Biochemist: The target is the nonstructural protein from Microvirus sp.: MKTNVYSIYDIIMKTYSLPFYAIHDAHAKRICADLVQRGEGTTVYDHPEDHDLYFLGVYDDHTGLISPEHHPEFVQHLSDYIIPREVKDNE

The starting minibinder is: MTLEQIERANKAVFDLQAALDMEPAIRRARAAPPGERTPEAGRELEQQARAAERILESDPPPDPGLRERMLRIKREFEELAAEFRS

Structure prediction before any mutation:
Amino acid sequence: MKTNVYSIYDIIMKTYSLPFYAIHDAHAKRICADLVQRGEGTTVYDHPEDHDLYFLGVYDDHTGLISPEHHPEFVQHLSDYIIPREVKDNE
Amino acid sequence: MTLEQIERANKAVFDLQAALDMEPAIRRARAAPPGERTPEAGRELEQQARAAERILESDPPPDPGLRERMLRIKREFEELAAEFRS
Repeated sequence: MKTNVYSIYDIIMKTYSLPFYAIHDAHAKRICADLVQRGEGTTVYDHPEDHDLYFLGVYDDHTGLISPEHHPEFVQHLSDYIIPREVKDNE
Repeated sequence: MTLEQIERANKAVFDLQAALDMEPAIRRARAAPPGERTPEAGRELEQQARAAERILESDPPPDPGLRERMLRIKREFEELAAEFRS
């Protein structure tokens, strides 16, 4: 089975997050939207505007190899998933 | 990988990523000068403690090593929040 590998780049810290898996870009985008909207405790939740989603390559679980992508491929700005948050204490 | 395997692997990754993000935030709060030790900052520290607690109570829970790390993170945020309120 081959599975896509992704990471989230922090533009401010200039670092890639721990890699994670998804079936395809749409699945990875949904995961990122969930992090922006419900991922409390992470910098993605706190500062989604500073994060971009990248595709890193394909992992094959029969060989243990990641098919090389020479460079991470830009997929999406995570600022696109921001939904206005109401002040929860007084709403 | 099956969807279930992906979800389980990703949960572990995001739990660890949260710890990696929270620990620098603790260090910044501990180093904060008196002018930045506001009641508003204290409430944000409490929100971080609650985020750590939600991870500790999540399904599946963090593995034992990450669980211990997250317990320390939660405690640190709670203590700092209390300091900022005083």

Structural biologist: Every structure and effect on binding here is computed, not measured.

Biochemist: Does p.Asp21Asn in the binder's first helix help or hurt?

Structural biologist: It's predicted to hurt. Asp21 packs against target Thr42 and Thr43, hydrogen-bonding to Thr43's side chain and backbone. The neutral amide keeps only the Thr43 packing, and binder Met22 and Ala51 lose their contacts too.

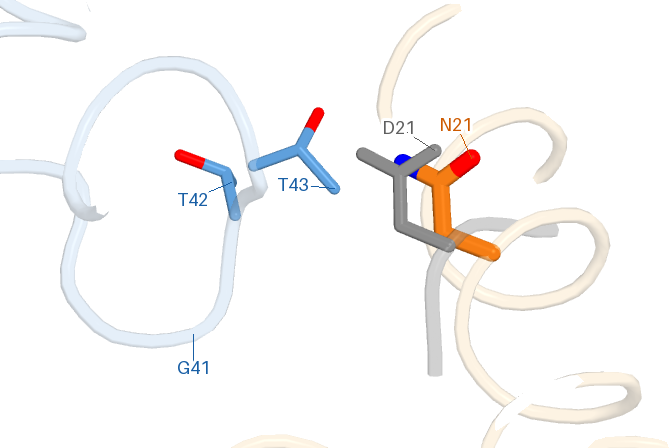
Close-up of p.Asp21Asn with target Gly41, Thr42 and Thr43, showing the old side chain gray, the new one orange and target residues blue. Here and below, any dashes link polar atoms that lie close in one sampled model; the text counts only contacts that most of the models share.

Biochemist: Would it bind better or worse after p.Ala9Ile/p.Asp21Val/p.Ala51His/p.Arg54Lys?

Structural biologist: Worse, the prediction says. Ile9 gains packing on target Tyr21, and His51 reaches target Gly41. But valine can't make Asp21's hydrogen bonds, and Lys54, on the second helix, drops arginine's salt bridge to target Glu40. Those polar losses may outweigh the packing.

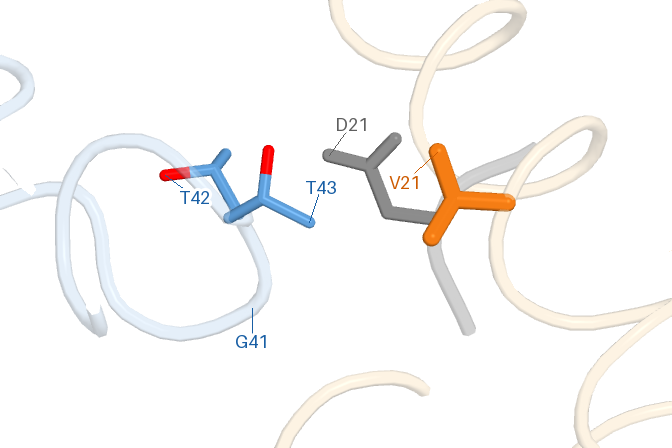
Close-up of p.Asp21Val with target Gly41, Thr42 and Thr43.

Biochemist: What's p.Met1Phe/p.Ile6Tyr/p.Ala18Asp/p.Met22Ser likely to do to binding?

Structural biologist: Likely diminish it greatly, and no reliable complex emerges. In the baseline, binder Met1 and Ile6 rest on target Tyr21, while Ala18 and Met22 lie by target Gly41. Rings might crowd the first patch and polar groups disrupt the second, but I can't separate them.

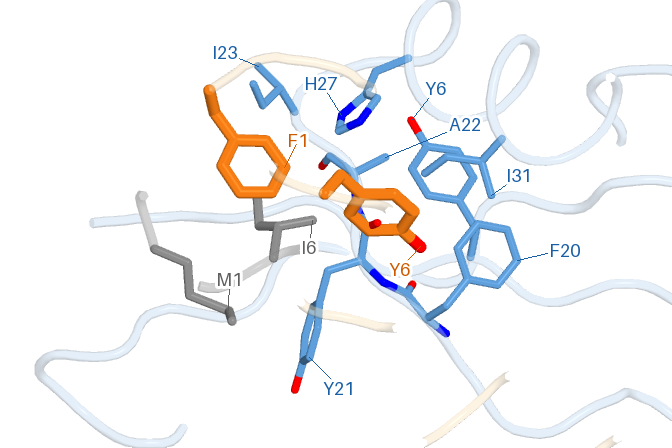
Close-up of p.Ile6Tyr/p.Met1Phe laid onto the baseline pose, with target Phe20, Tyr21, Ala22 and neighbors.

Biochemist: Hypothetically, would p.Phe14Val make it a worse or better binder?

Structural biologist: Far worse, as modelled. From the first helix, Phe14 spans a hydrophobic patch of target Phe20, Ile31 and Leu35. Valine reaches only Leu35, presumably too short to cover the rest.

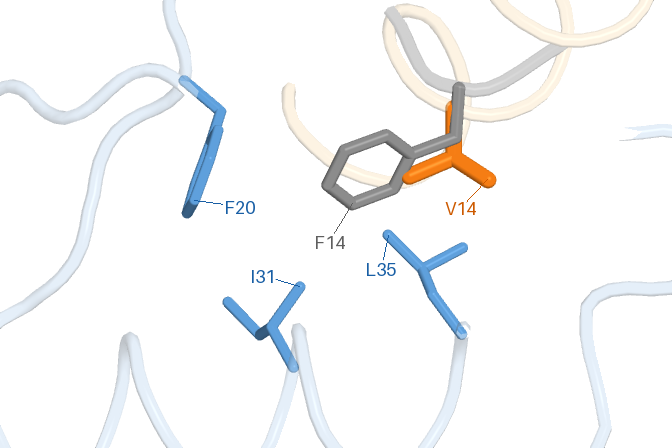
Close-up of p.Phe14Val with target Phe20, Ile31 and Leu35.

Biochemist: Determine whether binding rises after p.Gln17Met.

Structural biologist: Yes, predicted binding rises, making this the baseline. Gln17, on the first helix, touches target Ser17 and hydrogen-bonds to target Leu18's backbone. Methionine instead packs on target Thr42, and binder Leu20 leaves Leu18. A flexible nonpolar chain may suit threonine's methyl group well enough to repay those losses.

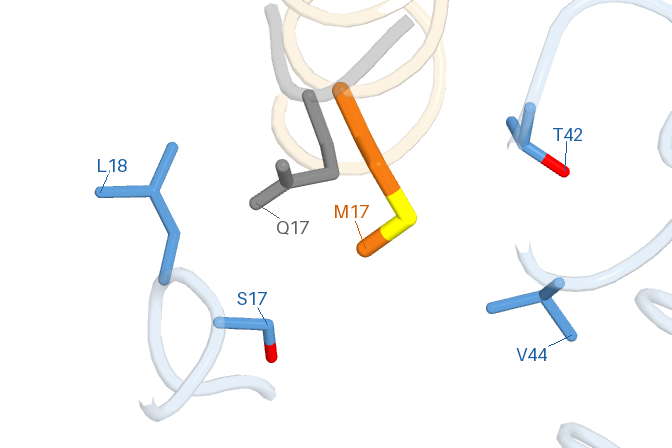
Close-up of p.Gln17Met with target Ser17, Leu18, Thr42 and Val44.

Biochemist: Does p.Asp21Gln help or hurt?

Structural biologist: It's expected to hurt badly. Glutamine keeps aspartate's packing and hydrogen bonds at target Thr42 and Thr43, and binder Ala18 gains packing on target Gly41, so the contacts don't explain it.

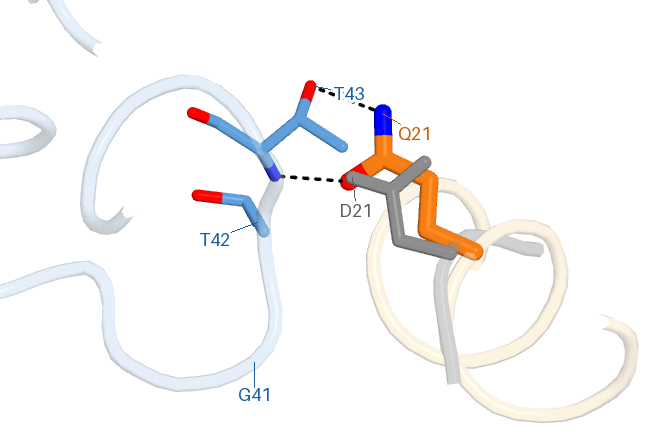
Close-up of p.Asp21Gln with target Gly41, Thr42 and Thr43.

Biochemist: Would it bind better or worse after p.Phe14Val/p.Ala18Ile/p.Asp21Ser/p.Gln47Leu?

Structural biologist: Far worse, apparently, with no dependable predicted arrangement. Val14 is already costly alone, and the variant also replaces Asp21, the partner of target Thr43. The shares of Ile18 and Leu47 are unknown.

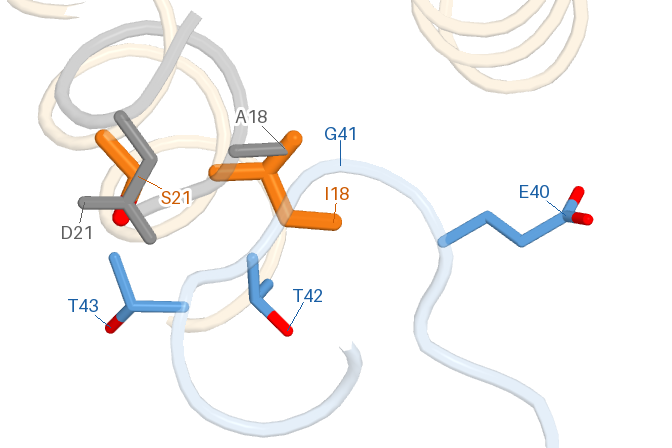
Close-up of p.Asp21Ser/p.Ala18Ile with target Glu40, Gly41, Thr42 and Thr43.

Biochemist: What's p.Ala51Phe likely to do?

Structural biologist: Likely diminish binding. Ala51, on the second helix, sits against target Glu40. Phenylalanine keeps that and adds target Gly41 and Tyr45, so lost contact isn't the explanation. Perhaps a ring fits awkwardly against this acidic loop.

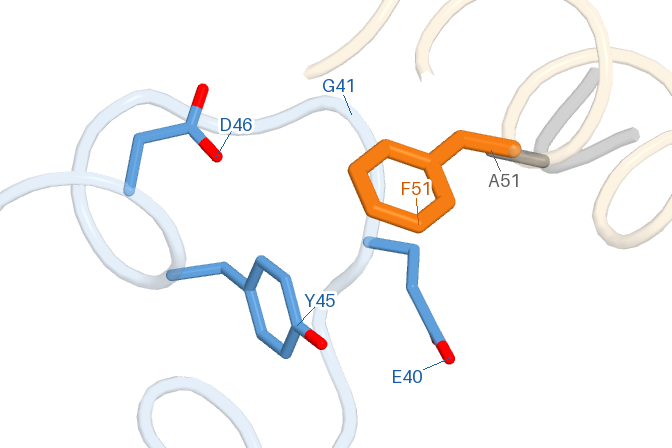
Close-up of p.Ala51Phe with target Glu40, Gly41, Tyr45 and Asp46.

Biochemist: Hypothetically, would p.Ala9Tyr/p.Asn10Val/p.Leu16Met/p.Ala51Tyr make it worse or better?

Structural biologist: Much worse, by prediction, and the binder can't be placed with confidence. Baseline Asn10 packs on target Phe20 and hydrogen-bonds to the backbone of target Tyr21, in a strand. Valine's side chain can't make that bond, though the new tyrosines or Met16 could also contribute.

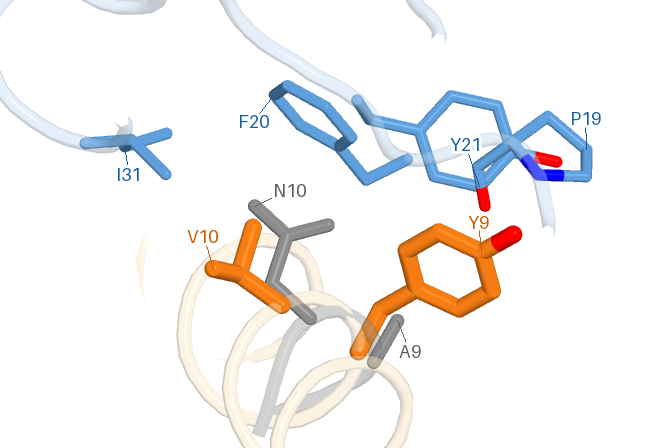
Close-up of p.Ala9Tyr/p.Asn10Val laid onto the baseline pose, with target Pro19, Phe20, Tyr21 and Ile31.

Biochemist: Determine whether binding rises after p.Asp21Asn on the current baseline.

Structural biologist: Yes, it rises in the model, and we carry it forward. Asn21 still packs on target Thr42 and Thr43, but trades the Thr43 hydrogen bonds for bonds to the target's Gly41 backbone and Asp46. Binder Ala18 also settles onto Gly41 and Thr42. An amide can donate hydrogen bonds where a carboxylate can't. Since the same mutation hurts alongside Gln17, I infer that Met17 changes how this region seats.

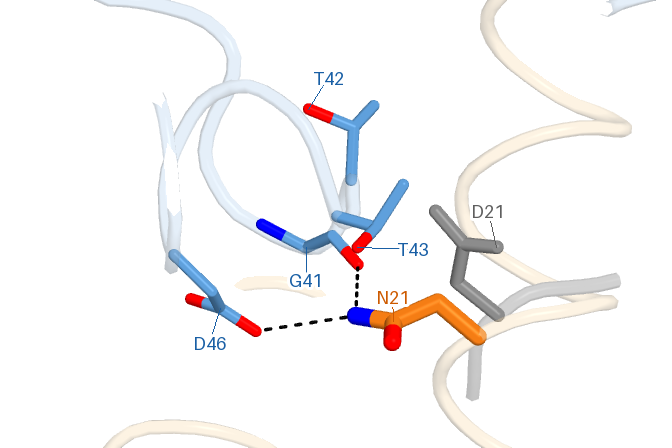
Close-up of p.Asp21Asn with target Gly41, Thr42, Thr43 and Asp46.

Biochemist: Does p.Asn21Ser help or hurt?

Structural biologist: It's predicted to hurt severely. Serine only grazes target Gly41, Thr42 and Thr43, probably too short to reproduce asparagine's hydrogen bonds. Binder Ala18 also comes off Thr42.

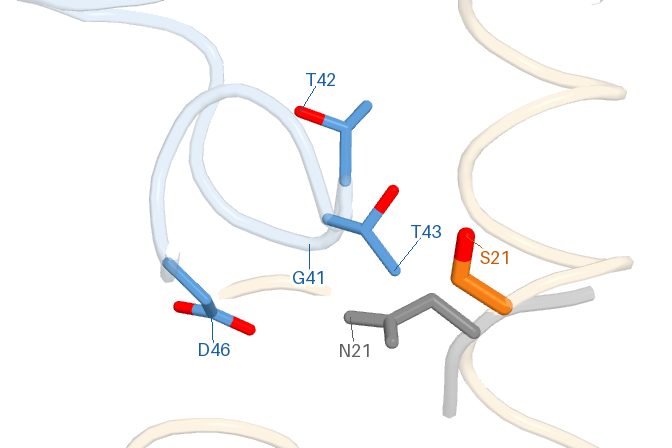
Close-up of p.Asn21Ser with target Gly41, Thr42, Thr43 and Asp46.

Biochemist: Would it bind better or worse after p.Phe14Val/p.Asn21Arg/p.Arg50Lys/p.Arg54His?

Structural biologist: Far worse is the prediction, without a trustworthy pose. The variant simultaneously replaces the Phe14 anchor, the hydrogen-bonding Asn21 and the Arg54 that pairs with target Glu40. Any of those might matter, whereas Arg50 only brushes the target.

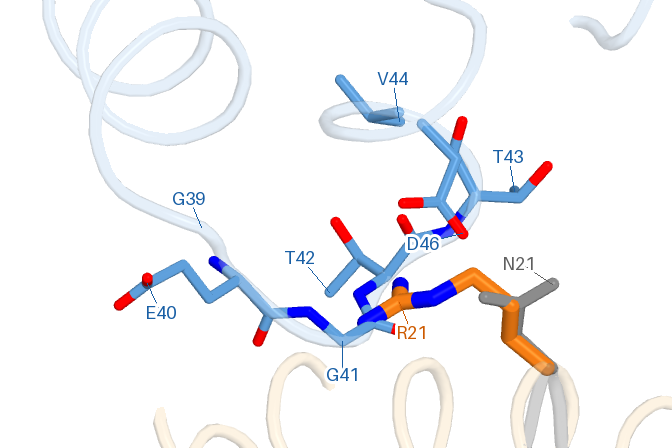
Close-up of p.Asn21Arg laid onto the baseline pose, with target Gly41, Thr42, Thr43, Asp46 and neighbors.

Biochemist: What's p.Met1Gln/p.Phe14Ile/p.Ala51Phe/p.Ile55Phe likely to do?

Structural biologist: Likely diminish binding sharply. Gln1 gives up Met1's contacts with target Thr3 and Tyr21, and Ile14, like valine, reaches only target Leu35. Phe51, unfavorable alone earlier, adds target Gly41, while Phe55 just skims target Glu40. The uncovered hydrophobic patch is a plausible contributor.

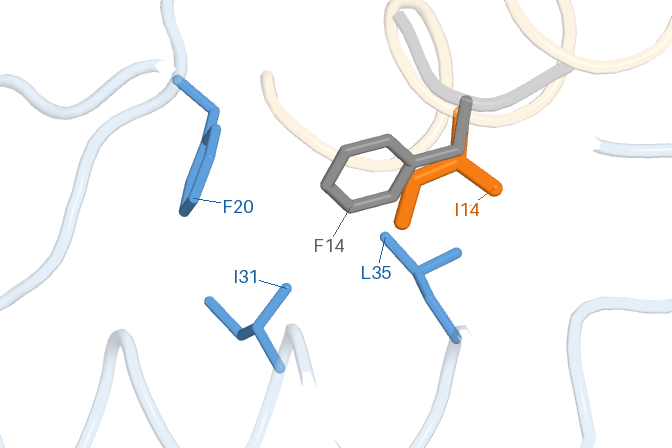
Close-up of p.Phe14Ile with target Phe20, Ile31 and Leu35.

Biochemist: Hypothetically, would p.Ile6Val/p.Ala9Ser/p.Phe14Leu/p.Gln48Lys make it worse or better?

Structural biologist: Far worse, as computed. Leu14 also misses target Phe20 and Ile31. Val6 exchanges target Thr3 and Ala22 for His27, Ser9 loosens from target Tyr21, and binder Met17 leaves target Thr42. Lys48 gains a salt bridge to target Asp46, seemingly too little compensation.

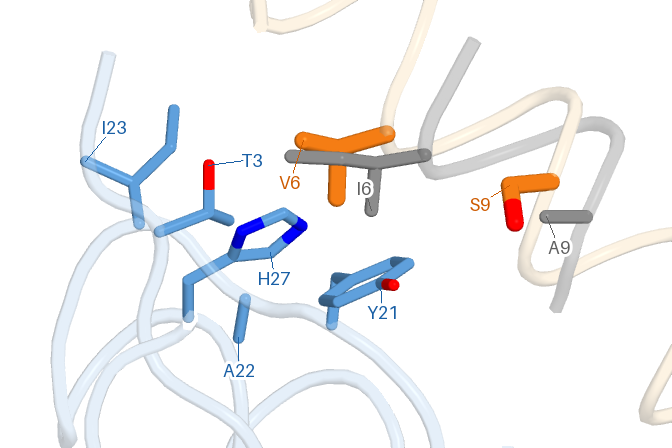
Close-up of p.Ile6Val/p.Ala9Ser with target Thr3, Tyr21, Ala22, Ile23 and His27.

Biochemist: Determine whether binding rises after p.Met1Ile/p.Asn10His/p.Asn21Gln/p.Arg50Tyr.

Structural biologist: No, predicted binding falls steeply, and no convincing complex forms. Both asparagines that bond to the target's backbone are replaced. Glutamine at 21 also fares badly alone on an earlier baseline, but I can't assign blame here.

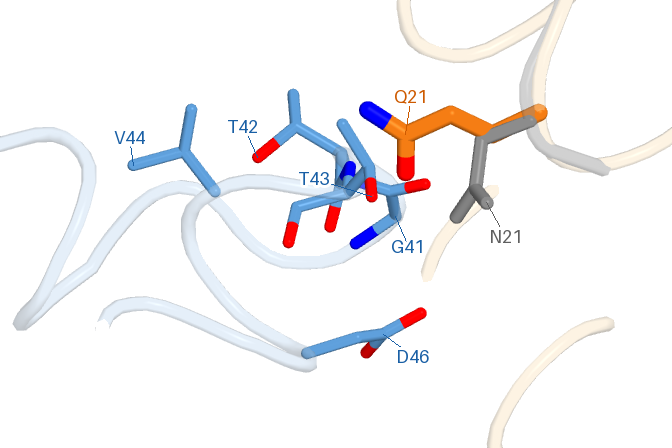
Close-up of p.Asn21Gln laid onto the baseline pose, with target Gly41, Thr42, Thr43, Val44 and Asp46.

Biochemist: Does p.Ile6Met/p.Ala25Ile/p.Gln47Phe/p.Gln48His help or hurt?

Structural biologist: It's predicted to help, and becomes the baseline. Where Gln47 has no steady contact, Phe47 packs on target Glu40, Tyr45 and Glu91. His48 turns a glancing contact with target Asp46 into a hydrogen bond, and Ile25 brushes that aspartate. Met6 keeps target Tyr21 and Ala22 but loses Thr3. Greater engagement by the second helix may explain the gain, though no mutation is isolated.

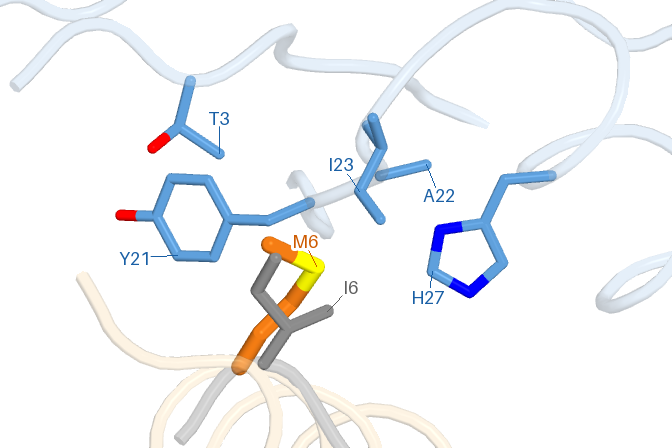
Close-up of p.Ile6Met with target Thr3, Tyr21, Ala22, Ile23 and His27.

Biochemist: Which design comes out best overall?

Structural biologist: That last variant, with a confident modelled interface and far better predicted binding than the start. It carries p.Ile6Met/p.Gln17Met/p.Asp21Asn/p.Ala25Ile/p.Gln47Phe/p.Gln48His and reads: MTLEQMERANKAVFDLMAALNMEPIIRRARAAPPGERTPEAGRELEFHARAAERILESDPPPDPGLRERMLRIKREFEELAAEFRS

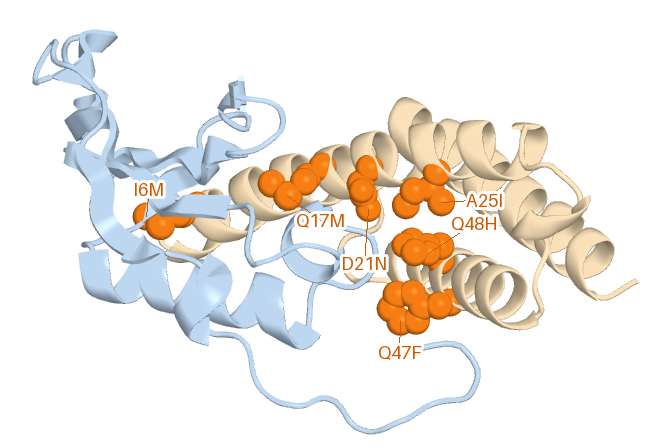
The whole final complex, target pale blue and binder pale orange, with side chains that differ from the start as orange spheres.

Biochemist: So what does this target want from a binder?

Structural biologist: The predictions favor a large aromatic at binder position 14, covering target Phe20, Ile31 and Leu35. Along the same helix, they favor methionine at 17 against target Thr42 and, with it, asparagine at 21, bonding to target Gly41 and Asp46. The best design also has Asn10 bonding to target Tyr21's backbone, with nonpolar residues at 1, 6 and 9 against that tyrosine.

On the second helix, it places Phe47 against target Tyr45, His48 at target Asp46 and Arg54 at target Glu40, though none is tested alone. The predictions argue against smaller aliphatic residues at 14, serine or glutamine at 21, and phenylalanine in place of the small Ala51, even though it touches more of the target.